Client: The target is a peptidyl-prolyl cis-trans isomerase, an enzyme that speeds rotation about the peptide bond preceding proline. Where does my nanobody meet it?

Target sequence: MGKNDKKPADKKDGGKSGGGKKGGKSESEDKGGKAKGAQSINVRHILCEKHGKKEEAMAKIRDGAKFDEVAREFSEDKARQGGSLGWKTKGSLDPKFEDVAFALATSSTSSPVIGEAKTEFGYHIIMVEGKK

Starting nanobody: QVQLVETGGGLVQPGGSLRLSCAASGFSIEDESMGWARQVPGKGLEWVSYISDLGYIYYQDSVKGRFTISRDNAKSTVYLQMNSLKPEDTAVYYCATDFTPALKPRVDVSWGQGTQVTVSS

Computed backbone of the complex, before any changes:
Amino acid sequence: MGKNDKKPADKKDGGKSGGGKKGGKSESEDKGGKAKGAQSINVRHILCEKHGKKEEAMAKIRDGAKFDEVAREFSEDKARQGGSLGWKTKGSLDPKFEDVAFALATSSTSSPVIGEAKTEFGYHIIMVEGKK
Amino acid sequence: QVQLVETGGGLVQPGGSLRLSCAASGFSIEDESMGWARQVPGKGLEWVSYISDLGYIYYQDSVKGRFTISRDNAKSTVYLQMNSLKPEDTAVYYCATDFTPALKPRVDVSWGQGTQVTVSS
């Protein structure tokens, strides 16, 4: 009996599953039924064709600038919307972008959790504001 | 309500040129992201060119140097100038808004009805 559990890949909202106790332990886990997690994300990105420009944008985010404000300054896509792509359904995005985006925890533009992807259009800095 | 109407397609020999137009109504194209996609026979949709809300321009590698996207905000029109056309450019060309390079092309919202370009000798 270890522990169990389902994959925490965001299928559950933190509720519990399994009622029993354990020292030390424990922890966790799993029946692997539908392992898909969220079907849609509310996503923002910053697109830069050149690596150096993407690194400048990353540095501003690391220094505490808001993601949407950095997008307005640096992004070569959706800059006027602060990088917002709106709600996007799994399967509708470039695979390299999508794999990163659906794995990110939700966050806000003032305290973003970010990932990076490269597509044929350049370098993407990605954050997710919602999942459903 | 947003409407997009593509014109300017036709039959042309390899090496020729065409200029596609996309007339937009129901919204301001000023500061909008606009793009062209094409549906190649026997294949799906693919991106051709994109102009961002700040005027950054992207081209698919196979058309770079031959195609030019532009817009005329006063006429609410986006253009695709296509030079040095090849048989591989044969497709139905669609204008769209709400494009982003992060998406796969889709034939759903904000597309026009398309214009056929045929490049054949």

Consultant: Mostly on loops. The target offers hydrophobic Leu47, Leu85 and Phe121, a charged stretch from Glu76 to Arg80, and backbone at Ser92 and Asp94. Numbering runs sequentially along each chain, without an antibody scheme. Every structure and binding effect here is a computed estimate, plausible but unmeasured.

Client: Taking the starting design as our template, characterise the outcome of Ile29Val, Ser52Gly and Tyr58Phe.

Consultant: Predicted binding is about unchanged, so the template stays. In CDR2, Phe58 lacks the hydroxyl that hydrogen-bonds to target Glu76 but still rests against Leu47 and Phe121, suggesting that the bond is dispensable. Gly52 gives up only a faint contact with target Glu76, and position 29 in CDR1 has no lasting contact either way.

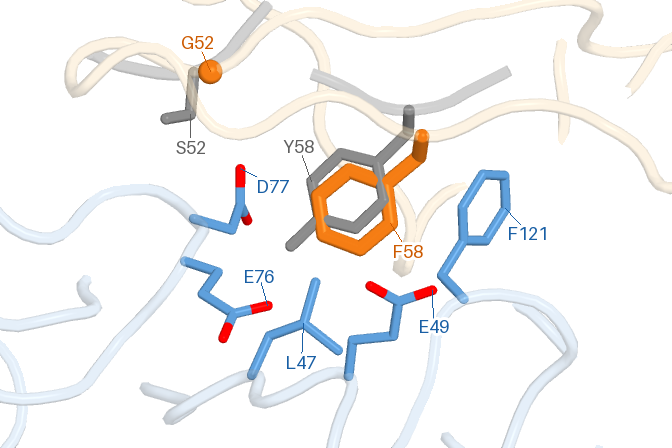
Tyr58Phe and Ser52Gly, with old side chains in gray, new in orange, and target residues including Leu47, Glu76 and Phe121 in blue. Each close-up shows one of several predicted models, with close polar atoms joined by dashes; the text follows the consensus of the predictions, so the two can differ.

Client: Would Ser33Arg, Tyr56Trp and Pro101Phe make the binder better?

Consultant: Probably not; the prediction is worse. In the template, Pro101 of CDR3 nestles against target Leu47, Asp77 and Phe121, Tyr56 of CDR2 lies on target Glu76, and Ser33 of CDR1 grazes target Asp77 and Lys78. The variant cannot be placed reliably. The larger side chains may crowd the site, but none can be singled out.

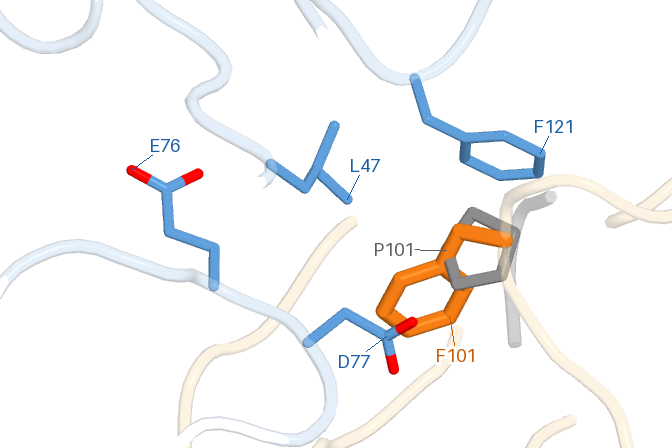
Pro101Phe with target Leu47, Glu76, Asp77 and Phe121.

Client: Describe the change in predicted affinity from Tyr50Glu, Thr100Arg and Leu103Met.

Consultant: Predicted affinity falls sharply. The template's Tyr50 in CDR2 and Thr100 in CDR3 both hydrogen-bond to target Asp77, while its Leu103 leans on target Lys88 and Ser92. No trustworthy arrangement emerges for the variant. Glutamate might repel Asp77, and arginine might not fit where threonine sits.

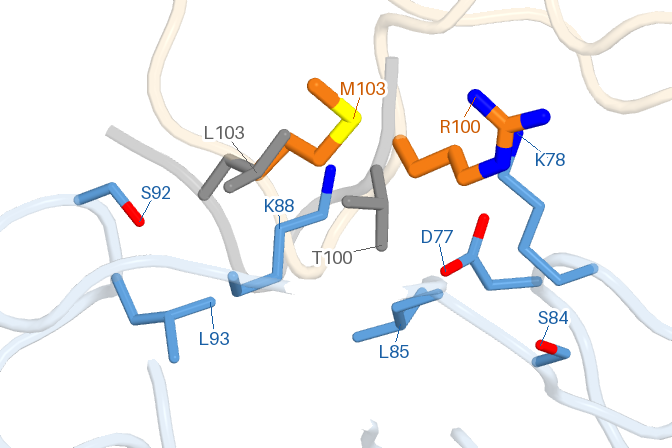
Thr100Arg and Leu103Met laid onto the template's pose, with target Asp77, Leu85, Lys88 and Ser92.

Client: Would a variant with Asp31Glu, Tyr50Ser and Phe99Val be preferred over the template?

Consultant: No, the template is predicted to bind better. Ser50 loses tyrosine's hold on target Asp77, Val99 in CDR3 loses a glancing contact, and position 31 in CDR1 stays marginal. The binder shifts, gaining salt bridges to target Lys78 and Lys88 and another route to hydrogen-bonding Asp77, while its Leu103 and Lys104 stop packing against target Ser92. The new polar contacts apparently do not cover the losses.

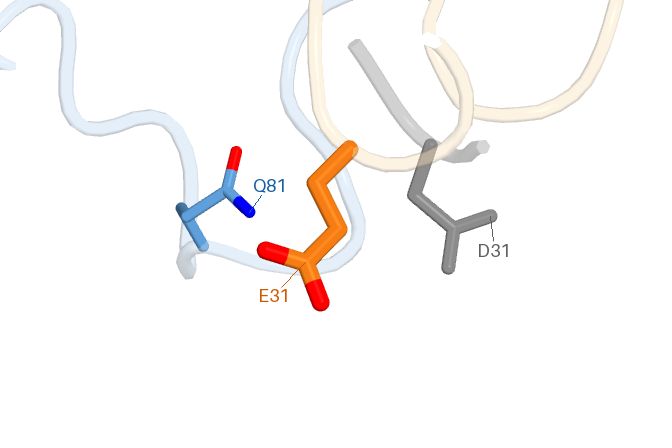
Asp31Glu with target Gln81, the old binder laid onto the new pose.

Client: Claim: a variant with Asp53Trp, Phe99Gln and Lys104Gln binds about as well as the template. True or false?

Consultant: False; it is predicted to bind far worse. In the template, Asp53 of CDR2 sits against target Arg80, and Lys104 of CDR3 pairs its backbone with target Ser92 while lying along Leu93 and Pro95. Trading an acid beside arginine for a bulky ring could be costly, but the variant's placement is too uncertain to show a cause.

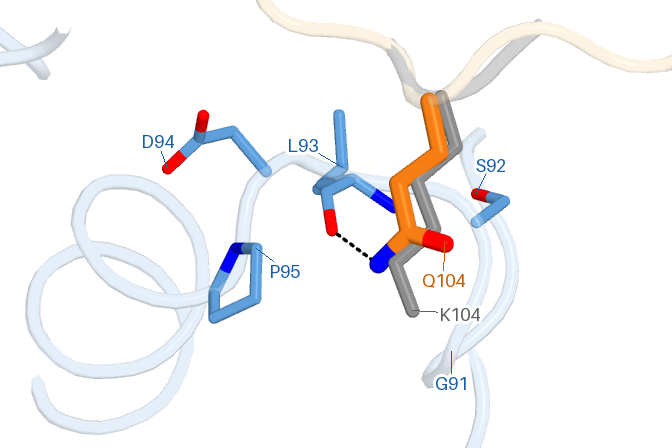
Lys104Gln with target Ser92, Leu93 and Pro95.

Client: What is the effect of Tyr56Lys, Phe99Asp and Lys104His?

Consultant: Negative, by prediction. The replacements remove the ring lying on target Glu76, put an acid near target Asp77 and Lys78, and change the side chain running along target Ser92 to Pro95. Without a dependable structure for the variant, their contributions remain unclear.

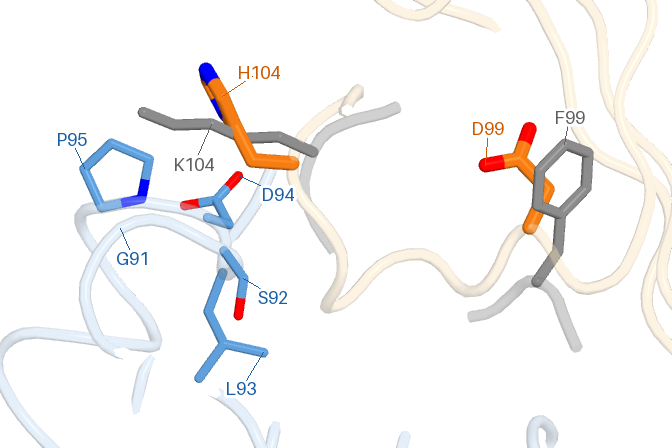
Lys104His and Phe99Asp, with target Gly91 through Pro95.

Client: Characterise the outcome of Asp53Glu alone.

Consultant: Modelled binding is essentially unchanged. The longer acid exchanges contact with target Arg80 for hydrogen bonding to the backbone of Lys78 and Ala79, but also approaches the negative Asp77. Gain and penalty may cancel.

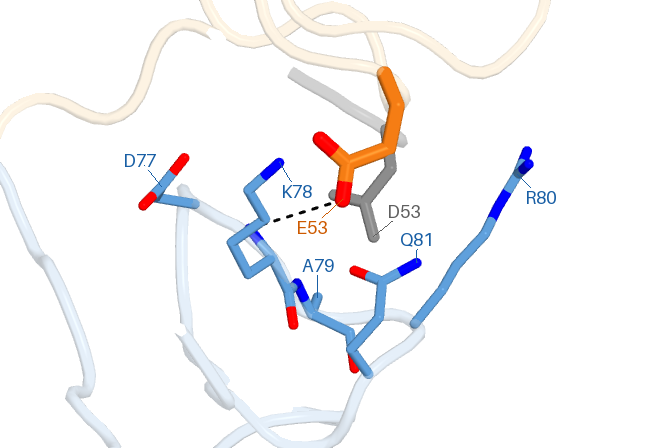
Asp53Glu with target Asp77, Lys78, Ala79 and Arg80.

Client: Would Asp31Gln and Pro101Arg improve the binder?

Consultant: Probably not; it looks worse in the prediction. Binder Asp31 only brushes target Arg80, whereas Pro101 fits against target Leu47, Asp77 and Phe121. A long, charged side chain seems a poor substitute for that compact ring, although the replacement is not isolated and the variant has no reliable placement.

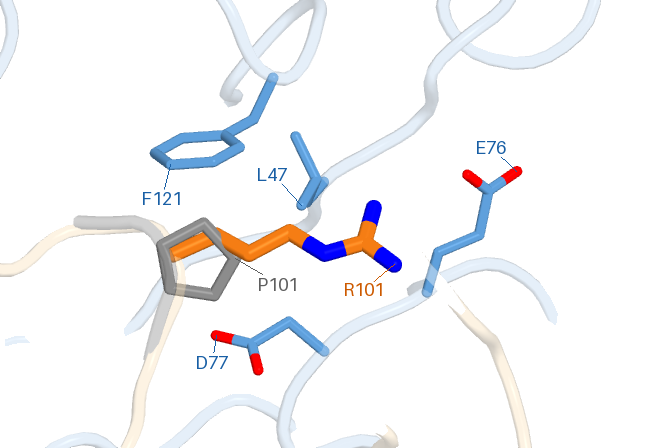
Pro101Arg with target Leu47, Asp77 and Phe121.

Client: How does predicted affinity change with Leu54Pro and Leu103Val?

Consultant: Predicted affinity holds steady, so the starting design remains the template. Pro54 in CDR2 keeps contact with target Ala79 and adds Glu76, while Val103 keeps target Lys88 and trades Ser92 for Leu93. As the binder shifts, its Ser52 bonds to the backbone of target Glu76, but its Asp53 nears target Asp77, perhaps offsetting the gain.

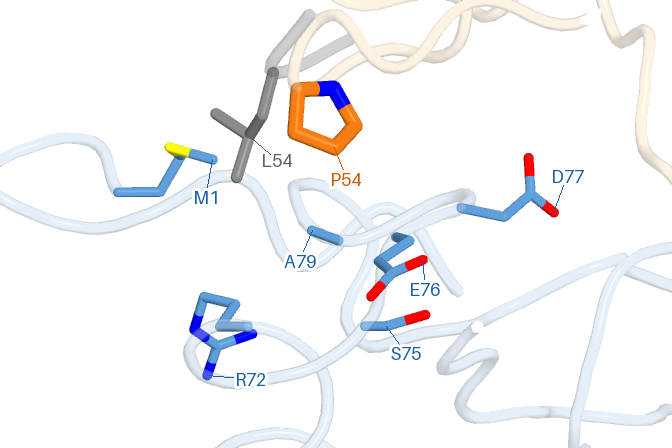
Leu54Pro with target Glu76, Asp77 and Ala79.

Client: Would a variant with Glu30Ser, Tyr58Leu and Val107Glu be preferred over the template?

Consultant: Yes, it is predicted to bind better and becomes the template. Leu58 gives up the hydrogen bond to target Glu76, keeps Leu47 and Phe121, and adds Glu49. The binder's framework Lys64 also gains a salt bridge to that Glu49. Neither position 30 in CDR1 nor 107 in CDR3 makes lasting contact, so the smaller side chain at 58 is a plausible but unproven cause.

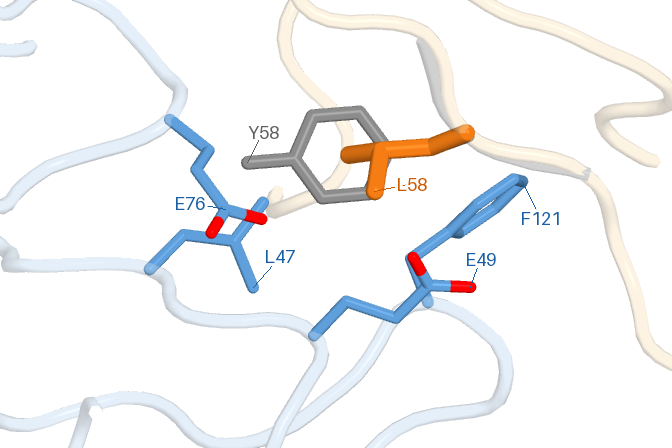
Tyr58Leu with target Leu47, Glu49, Glu76 and Phe121, the old binder laid onto the new pose.

Client: Claim: the Thr100Ser variant and the template bind about equally. True or false?

Consultant: False; the variant is expected to bind better, and it is carried forward. Serine keeps the hydrogen bond to target Asp77 while shedding threonine's methyl group and its contact with target Leu85. The gain belongs to this replacement, though the contacts do not explain it.

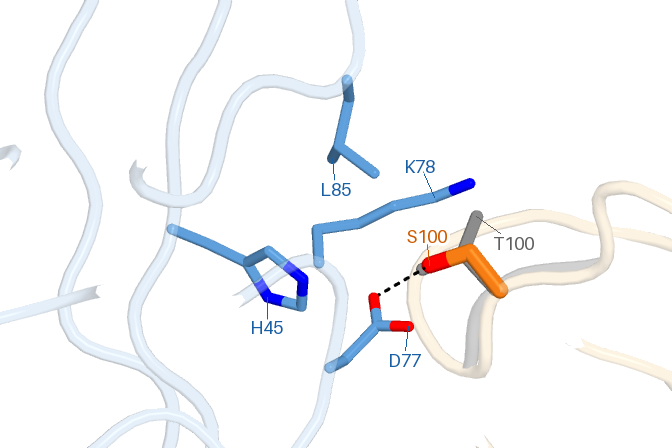
Thr100Ser with target His45, Asp77, Lys78 and Leu85.

Client: What is the effect of Tyr56Phe and Leu103Phe?

Consultant: Positive, as computed, and both join the template. Like the leucine in the preceding template, Phe103 touches target Lys88 and Leu93, but it also reaches Leu85, possibly covering that hydrophobic surface more fully. Phe56 rests on target Glu76 as tyrosine does, and binder Lys104 loses contact with target Pro95.

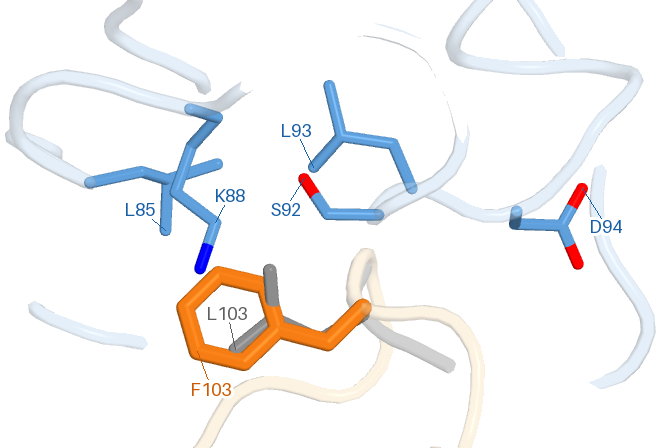
Leu103Phe with target Leu85, Lys88 and Leu93.

Client: Characterise the outcome of Glu32Ser, Tyr59Ser and Phe99Pro.

Consultant: Predicted binding improves, making this the template. Where Phe99 only skims target Asp77 and Lys78, the backbone of Pro99 hydrogen-bonds to Lys78, perhaps because proline steadies the loop. Binder Ser33 also gains a bond to that lysine, and framework Gln60 meets target Phe121. Position 32 in CDR1 stays out of steady contact and 59 in CDR2 stays peripheral, but either could help indirectly.

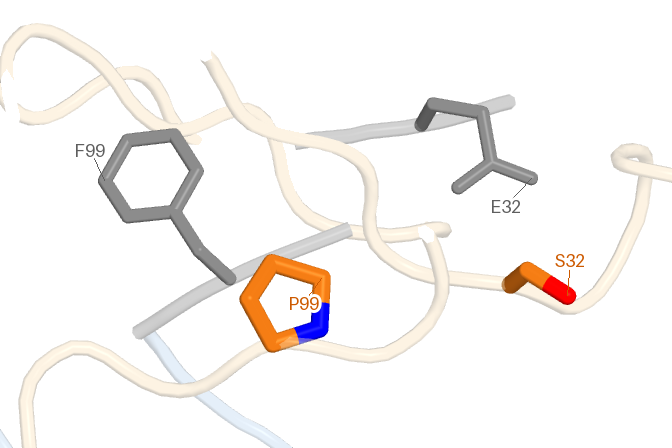
Phe99Pro and Glu32Ser, with no target residue near enough to be drawn.

Client: Would Lys104Arg and Asp108Thr make the binder better?

Consultant: Probably not; predicted binding looks unchanged, so neither is kept. Arg104 preserves the backbone pairing with target Ser92 and the neighbouring packing. It adds a hydrogen bond to the backbone of target Gly91, with no evident net benefit. Position 108 in CDR3 has no stable contact in either design.

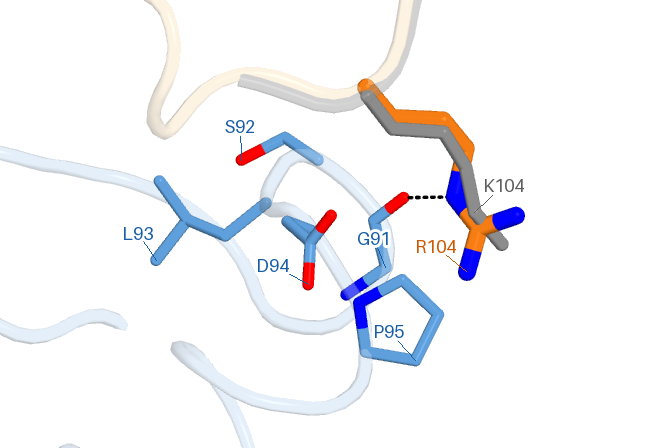
Lys104Arg with target Gly91, Ser92, Leu93 and Pro95.

Client: Describe the change in predicted affinity from Asp53Arg and Pro105Arg.

Consultant: Predicted affinity drops steeply, and the template stays. Its Asp53 now forms a salt bridge with target Arg80, so arginine there would presumably turn attraction into repulsion. Pro105 makes no lasting contact but may help shape CDR3. The variant has no convincing bound structure to separate these possibilities.

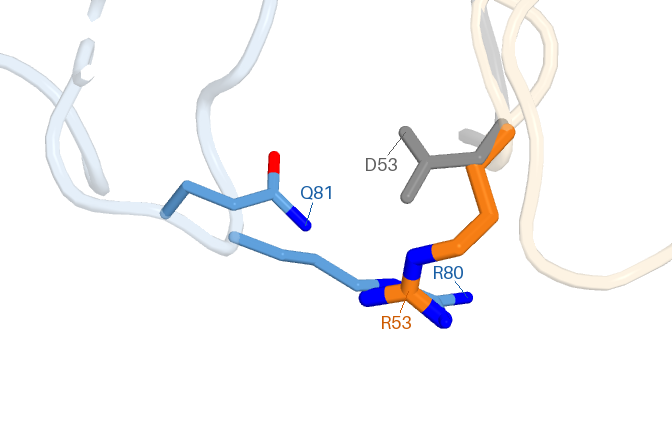
Asp53Arg laid onto the template's pose, with target Arg80 and Gln81.

Client: Would the Phe56Tyr variant be preferred over the template?

Consultant: No; neither is predicted to bind better, so Phe56 stays. Both rings lie against target Glu76, and the hydroxyl seems immaterial. This suggests that Leu103Phe accounts for the earlier gain made alongside Tyr56Phe.

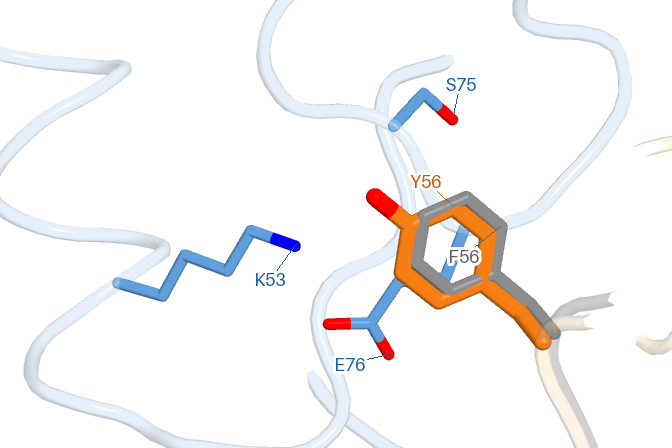
Phe56Tyr with target Lys53, Ser75 and Glu76.

Client: Claim: a variant with Ser33Asp, Tyr50Phe and Asp53Ser binds about as well as the template. True or false?

Consultant: False; it is modelled to bind better and becomes the template. Where Ser33 offers target Lys78 a hydrogen bond, Asp33 forms a salt bridge and bonds to its backbone, despite the like charge of nearby Asp77. The backbone of binder Asp98 also engages that lysine. Phe50 leaves target Asp77 for Phe121, and Ser53 holds target Arg80 by a hydrogen bond instead of a salt bridge. The gains may outweigh the lost bonds, but no single replacement can take the credit.

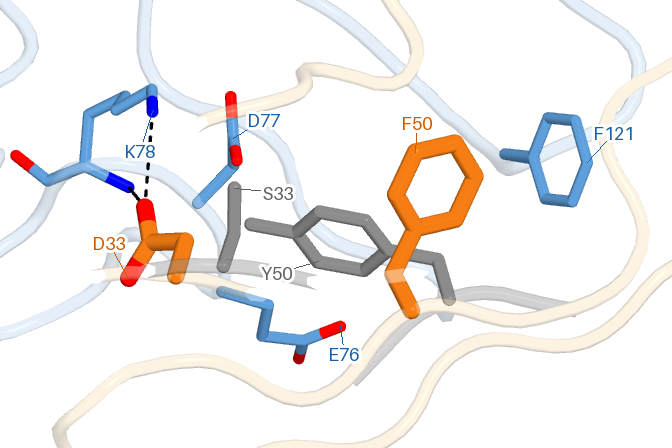
Tyr50Phe and Ser33Asp with target Glu76, Asp77, Lys78 and Phe121.

Client: Which design is best overall?

Consultant: That last variant, which has a confidently modelled interface and is predicted to bind far better than the start. It carries Glu30Ser, Glu32Ser, Ser33Asp, Tyr50Phe, Asp53Ser, Tyr56Phe, Tyr58Leu, Tyr59Ser, Phe99Pro, Thr100Ser, Leu103Phe and Val107Glu.

Final sequence: QVQLVETGGGLVQPGGSLRLSCAASGFSISDSDMGWARQVPGKGLEWVSFISSLGFILSQDSVKGRFTISRDNAKSTVYLQMNSLKPEDTAVYYCATDPSPAFKPREDVSWGQGTQVTVSS

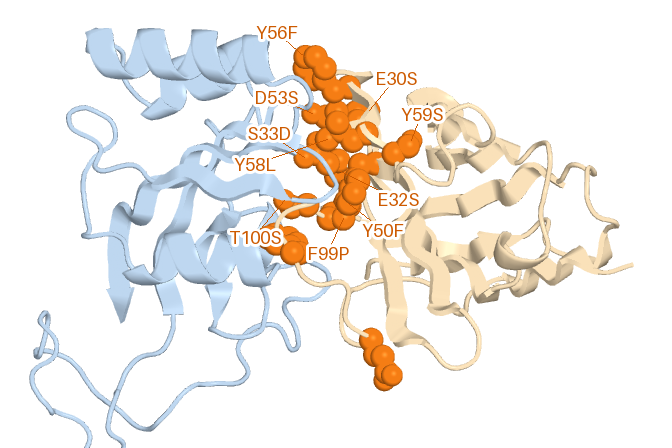
The whole final complex, with the target pale blue, the binder pale orange, and side chains that differ from the start as orange spheres.

Client: What does this target want from a binder?

Consultant: In CDR3, the predictions favor compact residues followed by a larger hydrophobic one. Pro99 presents its backbone to target Lys78, Ser100 gives target Asp77 a small hydroxyl partner, Pro101 fits against target Leu47 and Phe121, and Phe103 covers target Leu85, Lys88 and Leu93. Binder positions 102 and 104 pair backbone to backbone with target Asp94 and Ser92, and either lysine or arginine appears to suit 104.

Elsewhere they favor hydrophobic Trp47, Phe50 and Leu58 around the target's Phe121 and Leu47, phenylalanine or tyrosine at 56 against target Glu76, an acid at 33 for target Lys78, and serine or an acid at 53 near target Arg80.

They disfavor variants with bulky replacements at binder positions 100 or 101, arginine at 33, arginine or tryptophan at 53, or no ring at 50. Those warnings all come from combined replacements, so they are less certain than the preference for serine over threonine at 100.